# Editing an antibody against FMN-binding protein

A lysine, carrying its positive charge on a loop, is the most distinctive residue of this site on bacterial FMN-binding protein. The site also includes glycine-rich loops, helical segments and a little strand.

Target: MATPTSDYRDGDYAATGWYGGLPSSIDVELTLDDGVVSEVTVTPNATDPTSLDLQRRFAAAVPGVVVGRPIDGLEVGKLAGSSGTPQGFNDALEQIRREAAGLPATSANTAG

Starting antibody Fv: VH: EVQLLESGGGLVQPGGSLRLSCAASGFSIRFYDMNWVRQAPGKGLEWVSSIFSNGGSTYYADSVKGRFTISRDNSKNTLYLQMNSLRAEDTAVYYCAGTDGDTGRPVWGQGTTVTVSS VL: DIQMTQSPSSLSASVGDRVTITCRSSQRVDIFVNWYQQKPGKAPKLLIFVGDRLHSGVPSRFRGSGSETDFTLTISGLQPEDSATYYCQQDYSDPLTFGGGTKVEIK

Computed backbone of the complex, before any changes:
Amino acid sequence: MATPTSDYRDGDYAATGWYGGLPSSIDVELTLDDGVVSEVTVTPNATDPTSLDLQRRFAAAVPGVVVGRPIDGLEVGKLAGSSGTPQGFNDALEQIRREAAGLPATSANTAG
Amino acid sequence: EVQLLESGGGLVQPGGSLRLSCAASGFSIRFYDMNWVRQAPGKGLEWVSSIFSNGGSTYYADSVKGRFTISRDNSKNTLYLQMNSLRAEDTAVYYCAGTDGDTGRPVWGQGTTVTVSS
Amino acid sequence: DIQMTQSPSSLSASVGDRVTITCRSSQRVDIFVNWYQQKPGKAPKLLIFVGDRLHSGVPSRFRGSGSETDFTLTISGLQPEDSATYYCQQDYSDPLTFGGGTKVEIK
Repeated sequence: MATPTSDYRDGDYAATGWYGGLPSSIDVELTLDDGVVSEVTVTPNATDPTSLDLQRRFAAAVPGVVVGRPIDGLEVGKLAGSSGTPQGFNDALEQIRREAAGLPATSANTAG
Repeated sequence: EVQLLESGGGLVQPGGSLRLSCAASGFSIRFYDMNWVRQAPGKGLEWVSSIFSNGGSTYYADSVKGRFTISRDNSKNTLYLQMNSLRAEDTAVYYCAGTDGDTGRPVWGQGTTVTVSS
Repeated sequence: DIQMTQSPSSLSASVGDRVTITCRSSQRVDIFVNWYQQKPGKAPKLLIFVGDRLHSGVPSRFRGSGSETDFTLTISGLQPEDSATYYCQQDYSDPLTFGGGTKVEIK
């Protein structure tokens, strides 16, 4: 299988993704296998009960839409009724893409 | 407190153009997904367009794609809908609606009326 | 697109009654249903969001329930000011879609 123009190291990665005006965050752990997401786990961090419930529901849904997909260019749109949690997830994905490609880690609002 | 106020509606001939504005107060639209929703006379509510808080990704109903453009100016806390090539079926009250990115709570404006008639 | 089928389309009930409005989605929407009240010439007003969360200032006689595909708005102890059209709306995925409405008439 051909690799993308940026090679992503296989392995386990973790990042915190940020979103919203509170702000809100989620912790994302995922495994890359030949540039493809093989496992993903999202851990909710919210203290607001409604936000926490939304984060939990996103965490349950997101493996079904990202596992088996290349991480390069991967983004998740609205999935769990709120648009905010997917933005936090995508923020974490960009951090993981940078780390897996051997680029320096930066703040939560890293450019890819 | 939290309010959305639409403006820019009016009477226009088919093929004409209008620009709707939606001014937000009491919150910052940069943390909200923003939507336009319309309601034709005597009909139900119909989603028109969305612009997401991060990155500004935009989405459109098939009935308006290519004719309408949603945009926002976070520094003015204002959402816009540019409507071109208007048709009679676009006649409706147009509502601005937002969804809080943290909680999923929606907020709605009062609506502005667009009438497309020859 | 996710279709939202709302029933009944209209009902008539007395002050003090319990009324139930149902909304069924064509696909799973988890808990992500909002309920709105709309009076003639006015914008929709939020009653319930994210399935069962009561919006601030809404009387506790309004209750949302359900999940997956079947959702219910219940008004316990109907009041004269509850005469309105009620809409459900899914917020699970784009495009946002609405039920056809339920007109509630008093007396």

Numbering runs sequentially along each chain. All structures and binding effects here are computed, not measured. Each variant is built from the current lead and compared with it, and its edits carry forward only if it ranks better.

## Heavy-chain D102->L / light-chain D91->Q / L96->K

Problem: Heavy-chain D102 rests against target G20 and L22 and hydrogen-bonds to G21, L22, S24 and S51. Light-chain D91 salt-bridges target K78, which light-chain L96 grazes. What follows from removing two acids and adding lysine?

Solution: The variant ranks far worse. No reliable pose emerges, so contacts cannot identify the cause.

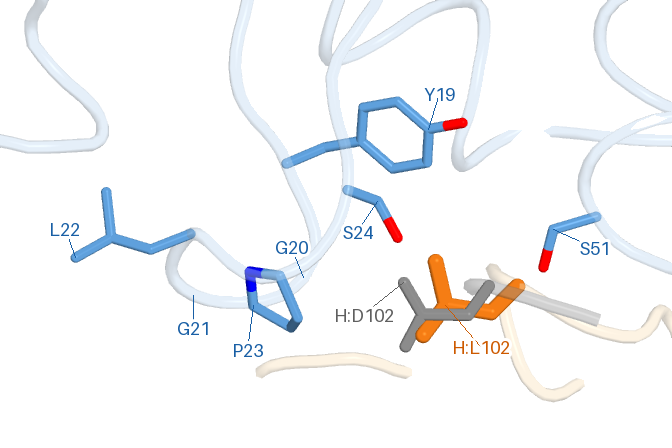
Heavy-chain D102->L, old side chain gray and new orange, with target G21, L22 and S24 in blue. The close-ups each come from a single predicted structure, whose polar contacts are dashed; only those that persist from model to model count as bonds in the text.

## Light-chain I31->V / Y92->W / S93->Y

Problem: Light-chain I31 contacts target R57, while light-chain Y92 and S93 skim the target's K78 loop. How do a shorter branch and added aromatic bulk fare?

Solution: The modelled interaction gets weaker. Valine keeps target R57 and tryptophan meets target A80, so the contacts leave the decline unexplained.

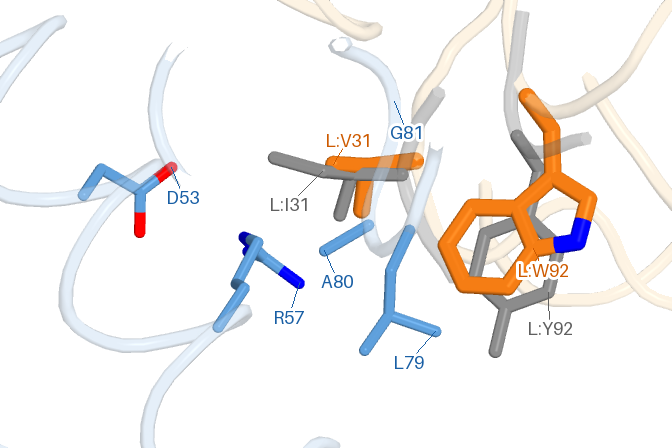
Light-chain Y92->W / I31->V near target R57, A80 and G81.

## Heavy-chain F31->L / D33->Y / light-chain D91->N

Problem: Heavy-chain F31 covers target G20 and G21, heavy-chain D33 hydrogen-bonds to target S83, and light-chain D91 pairs with target K78. What do uncharged replacements do?

Solution: The ranking is essentially unchanged, and the current lead stays. In a shifted pose, leucine still covers the glycines, while tyrosine and asparagine both touch target K78. New packing may offset the lost polar bonds.

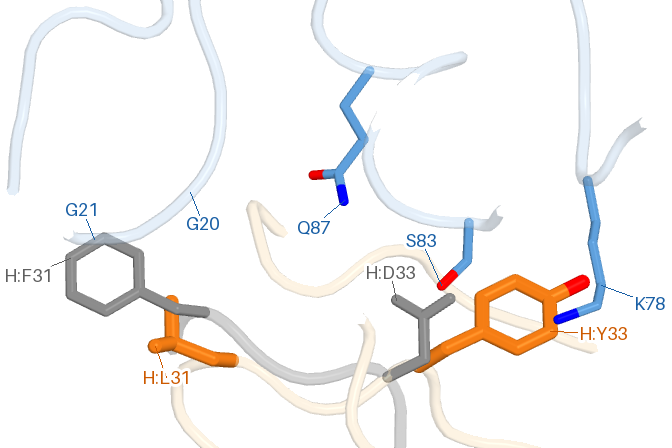
Heavy-chain F31->L / D33->Y with target G20, G21, K78 and S83.

## Heavy-chain D102->L / light-chain F32->N / Y92->W

Problem: Heavy-chain D102 bonds to the target's G21 loop. Light-chain F32 lies against target L54, R57, A80 and G81, and light-chain Y92 brushes the last two. What if all three change?

Solution: This variant underperforms badly in silico, with no dependable pose. Losing both hydrogen bonds and aromatic packing is a plausible cause.

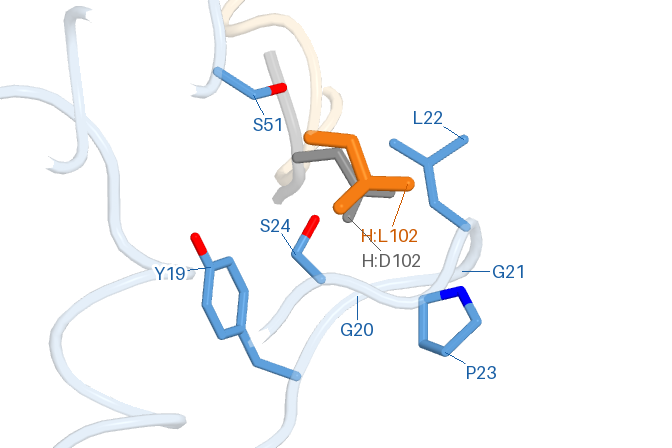
Heavy-chain D102->L overlaid on the earlier pose, beside target G21, L22 and S24.

## Heavy-chain D102->M / light-chain F32->N / D91->L

Problem: The acids facing target S24 and K78 become hydrophobic, while the ring against target L54 becomes an amide. How does this exchange rank?

Solution: It ranks far worse and cannot be placed with confidence. The inability of methionine and leucine to reproduce the acids' bonds probably contributes.

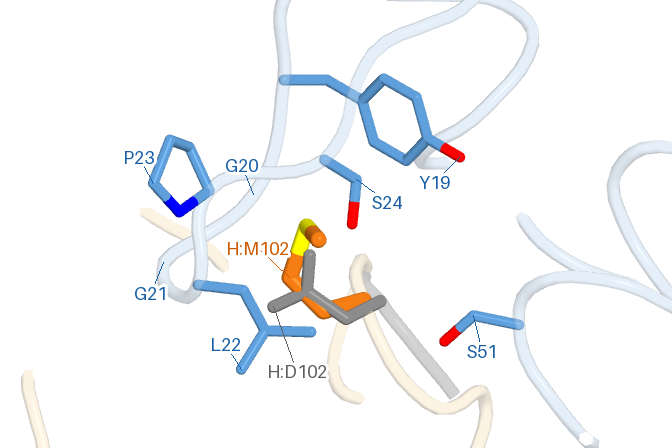
Heavy-chain D102->M superimposed on the earlier pose, near target G21, L22 and S24.

## Heavy-chain F52->K / D102->E / light-chain D94->F

Problem: Heavy-chain F52 has no lasting contact, heavy-chain D102 bonds to the target's G21 loop, and light-chain D94 grazes target K78. What does a longer acid do alongside two charge changes?

Solution: The variant ranks worse. Phenylalanine meets target K78, and lysine hardly engages. Glutamate still bonds to target S24 and S51 but misses the G21 and L22 backbone, suggesting that length matters as well as charge.

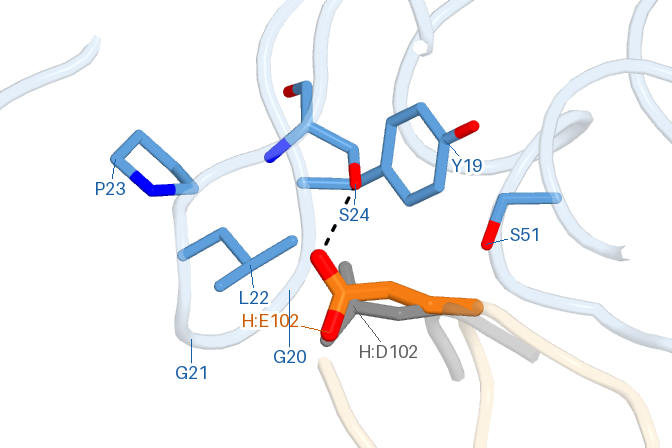
Heavy-chain D102->E among target Y19, G20, L22 and S24.

## Heavy-chain G104->D / light-chain I31->S / R53->Y

Problem: Heavy-chain G104 skims target L54, light-chain I31 contacts target R57, and light-chain R53 salt-bridges target D53. What happens with aspartate, serine and tyrosine instead?

Solution: The modelled interaction weakens. Tyrosine bonds to target D53 and R57, and aspartate to target S83. However, the pose moves, and heavy-chain D33, S53 and N54 lose contacts with target S83 and Q87, perhaps outweighing those gains.

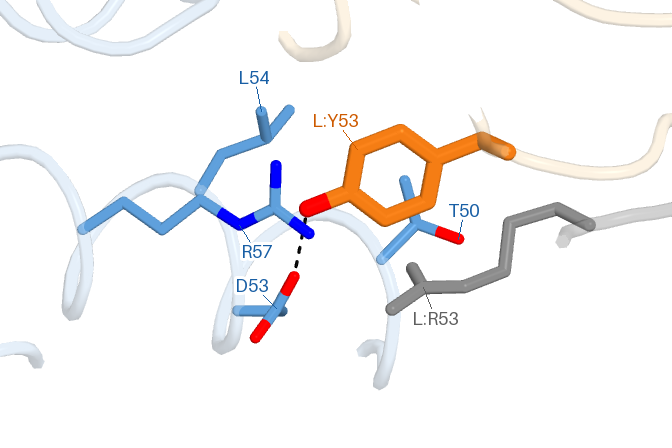
Light-chain R53->Y beside target T50, D53, L54 and R57.

## Heavy-chain N54->Q / D102->R / light-chain D91->S

Problem: The original residues meet target Q87, the G21 loop and K78, respectively. What comes of lengthening the amide, reversing one charge and removing another?

Solution: The result ranks far worse. In a shifted pose, glutamine retains target Q87, but arginine and serine make only glancing contacts. Long, positive arginine probably suits the loop's backbone amides poorly.

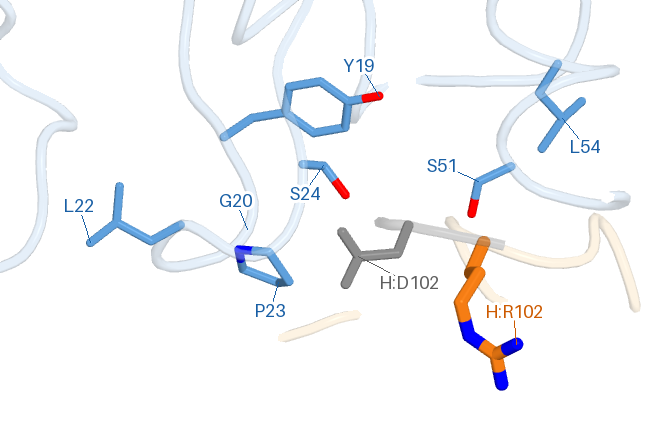
Heavy-chain D102->R with target L22, S24, S51 and L54.

## Heavy-chain D102->L / light-chain D30->Y / I31->N

Problem: Light-chain D30 and I31 both touch target R57, the former through a salt bridge. What if they change along with the acid facing target S24?

Solution: The variant underperforms heavily in silico and yields no trustworthy pose. Two separate polar attachments may have been lost together.

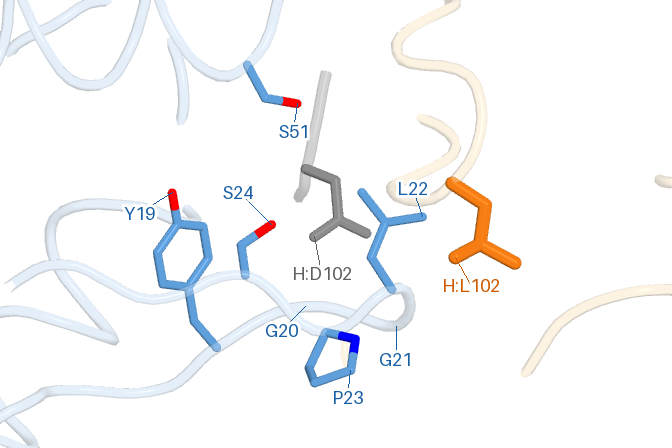
Heavy-chain D102->L mapped onto the earlier pose, with target G20, L22 and S24.

## Heavy-chain F31->L / D102->S / light-chain I31->L

Problem: Both heavy-chain residues contact the target's G21 loop, and light-chain I31 touches target R57. How do two leucines and a small hydroxyl compare?

Solution: They rank far worse, leaving the pose uncertain. Serine is polar, but presumably cannot replace a carboxylate's several hydrogen bonds.

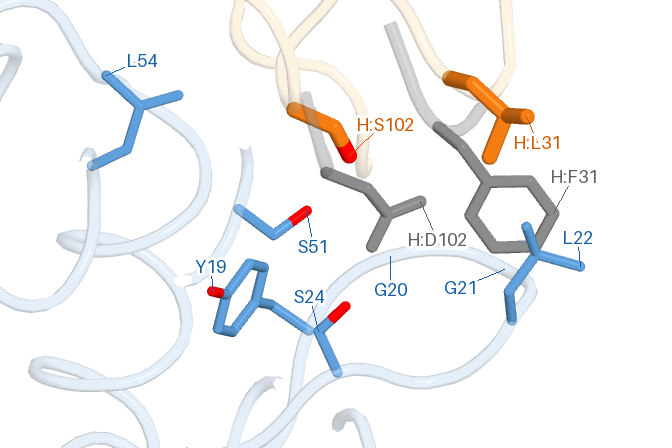
Heavy-chain D102->S / F31->L near target G20, G21 and S24.

## Heavy-chain G101->T / light-chain I31->V / Y92->F

Problem: Heavy-chain G101 grazes target Y19, G84 and T85. Light-chain I31 contacts target R57, and light-chain Y92 skims target A80. What do these modest size changes bring?

Solution: The modelled interaction gets stronger, making this the current lead. Threonine settles against target G84, phenylalanine against A80, and valine keeps R57. Closer packing may explain the gain, though no edit is isolated.

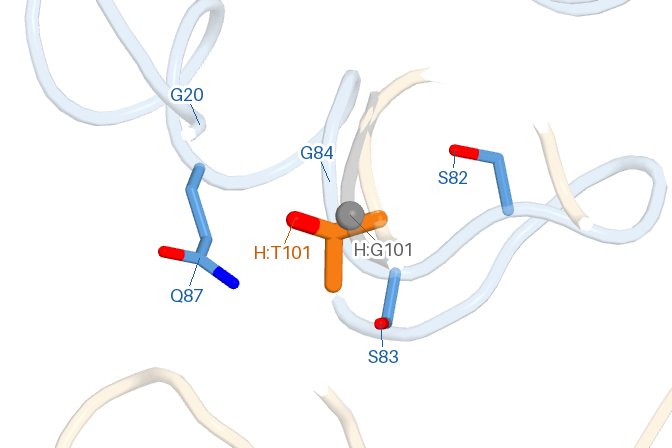
Heavy-chain G101->T beside target S83, G84 and Q87.

## Heavy-chain D102->L / light-chain F32->T / F92->S

Problem: Light-chain F32 and F92 both touch target A80, while heavy-chain D102 bonds to the target's G21 loop. What if the rings become small and polar, and the acid hydrophobic?

Solution: The ranking is far worse, with no credible pose. Reduced packing may compound the loss of aspartate.

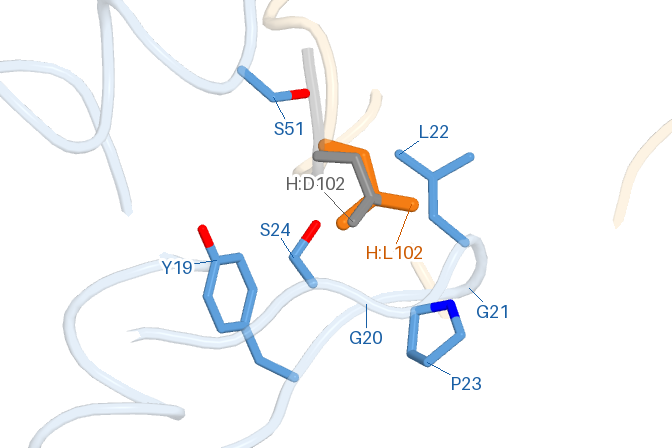
Heavy-chain D102->L placed on the earlier pose, alongside target L22, S24 and S51.

## Heavy-chain F31->Y / light-chain R53->Y / D94->V

Problem: Heavy-chain F31 covers target G20 and G21. In the current lead, light-chain R53 bonds to target T50 and D53, and light-chain D94 pairs with target K78. How does adding a hydroxyl and removing two salt bridges fare?

Solution: It outperforms in silico and becomes the current lead. Heavy-chain Y31 keeps the glycines, and light-chain V94 has no steady partner. Light-chain Y53 rests on target P49 and T50 and hydrogen-bonds to D53, while heavy-chain T103 and light-chain F49 gain target T50. Tyrosine plausibly suits this helix, but its earlier appearance in a worse-ranked variant suggests that accompanying edits matter.

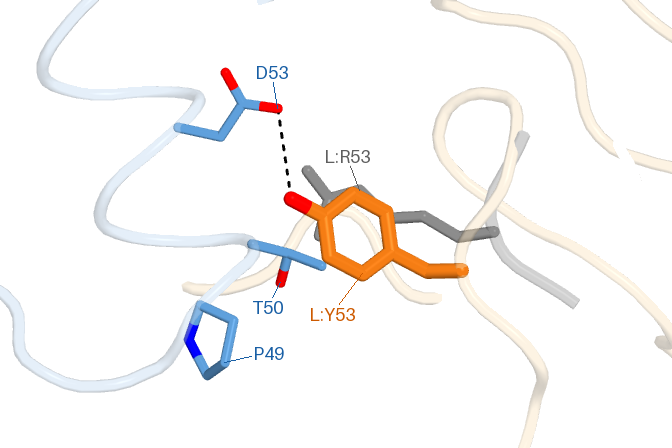
Light-chain R53->Y with target P49, T50 and D53.

## Light-chain D52->S / F92->Y / P95->R

Problem: Light-chain D52 and P95 lack steady contacts, and light-chain F92 now touches target G81. What follows from restoring tyrosine and making the net charge more positive?

Solution: The variant ranks better and takes over as the current lead. Tyrosine meets target A80, and light-chain S93 and V94 engage target K78. Light-chain S52 and R95 find no lasting partner, so any contribution is probably indirect, perhaps through loop shape or charge.

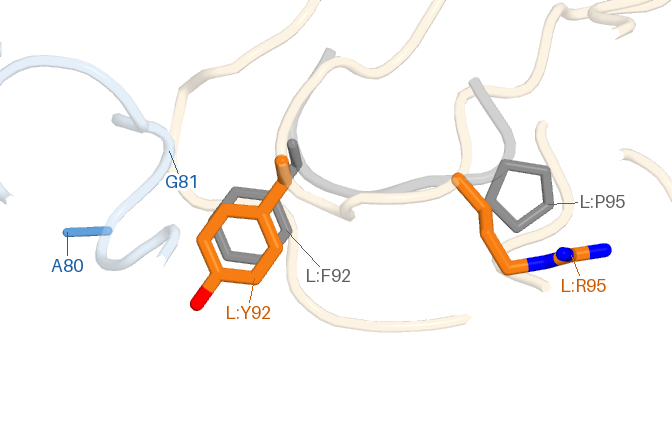
Light-chain F92->Y / P95->R with target A80 and G81.

## Heavy-chain D102->P / light-chain Y53->Q / D91->S

Problem: The original residues engage the target's G21 loop, T50 helix and K78, respectively. How do proline, glutamine and serine compare?

Solution: The modelled interaction gets much weaker. Proline touches the loop without hydrogen-bonding to it, glutamine bonds only to target T50, and serine keeps just a backbone bond to target K78. All three losses may contribute.

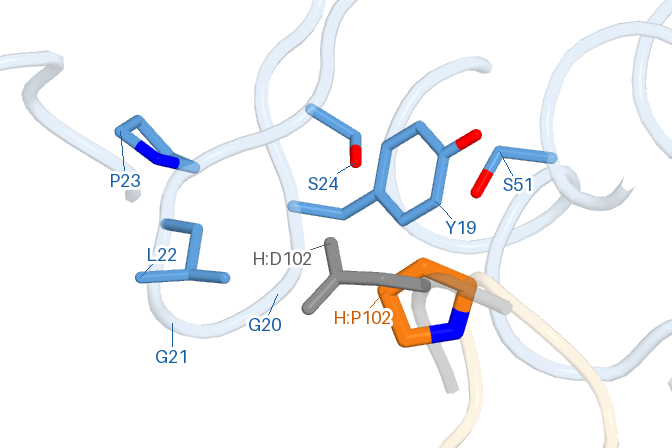
Heavy-chain D102->P near target Y19, G20, S24 and S51.

## Light-chain D30->W / Y53->D / D91->I

Problem: Light-chain D30 and D91 salt-bridge target R57 and K78, while light-chain Y53 lies along the target's T50 helix. What if the acids turn hydrophobic and the ring turns acidic?

Solution: This ranks far worse. Both salt bridges and the ring's packing vanish, although the new aspartate bonds to target T50. These losses likely hurt, possibly alongside repulsion from target D53.

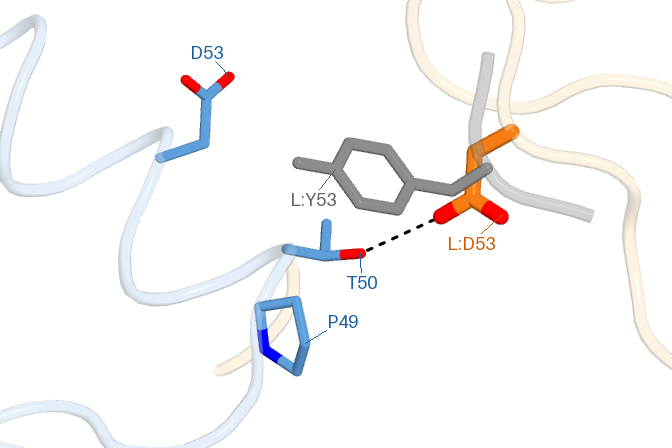
Light-chain Y53->D beside target P49, T50 and D53.

## The final design and what the target wants

The best design ranks far better than the start. It carries heavy-chain F31->Y / G101->T and light-chain I31->V / D52->S / R53->Y / D94->V / P95->R, with light-chain position 92 back at tyrosine.

Final sequence: VH: EVQLLESGGGLVQPGGSLRLSCAASGFSIRYYDMNWVRQAPGKGLEWVSSIFSNGGSTYYADSVKGRFTISRDNSKNTLYLQMNSLRAEDTAVYYCAGTDTDTGRPVWGQGTTVTVSS VL: DIQMTQSPSSLSASVGDRVTITCRSSQRVDVFVNWYQQKPGKAPKLLIFVGSYLHSGVPSRFRGSGSETDFTLTISGLQPEDSATYYCQQDYSVRLTFGGGTKVEIK

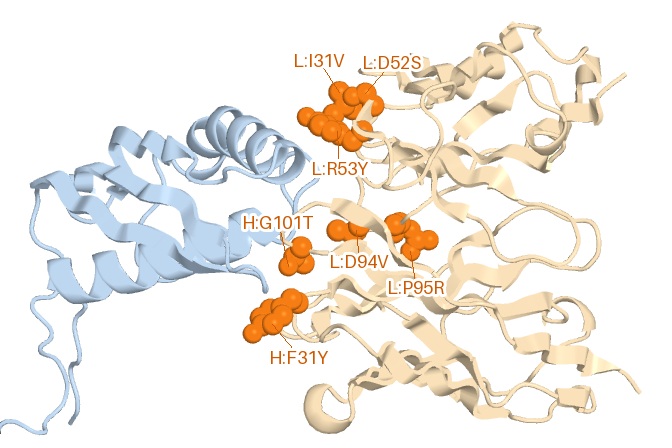
The final complex, target pale blue and binder pale orange, with side chains that differ from the start as orange spheres.

Above all, the predictions favor aspartate at heavy-chain 102, where a short acid can hydrogen-bond to target S24 and the G21 and L22 backbone. Every variant replacing it ranks worse, the glutamate variant less severely, although each also carries other edits.

Around it, they favor aromatic rings: heavy-chain Y31 over target G20 and G21, light-chain F32 against target L54 and R57, light-chain Y53 along target P49 and T50, and light-chain Y92 on target A80. Compact polar heavy-chain residues D33, T101, S53 and N54 meet target S83, G84 and Q87. Acids at light-chain 30 and 91 complement target R57 and K78, though one variant loses the latter bridge without an overall penalty.

The predictions argue against shrinking light-chain F32 to a polar residue, stripping the acids from both target R57 and K78, or gaining local contacts at the cost of established ones elsewhere.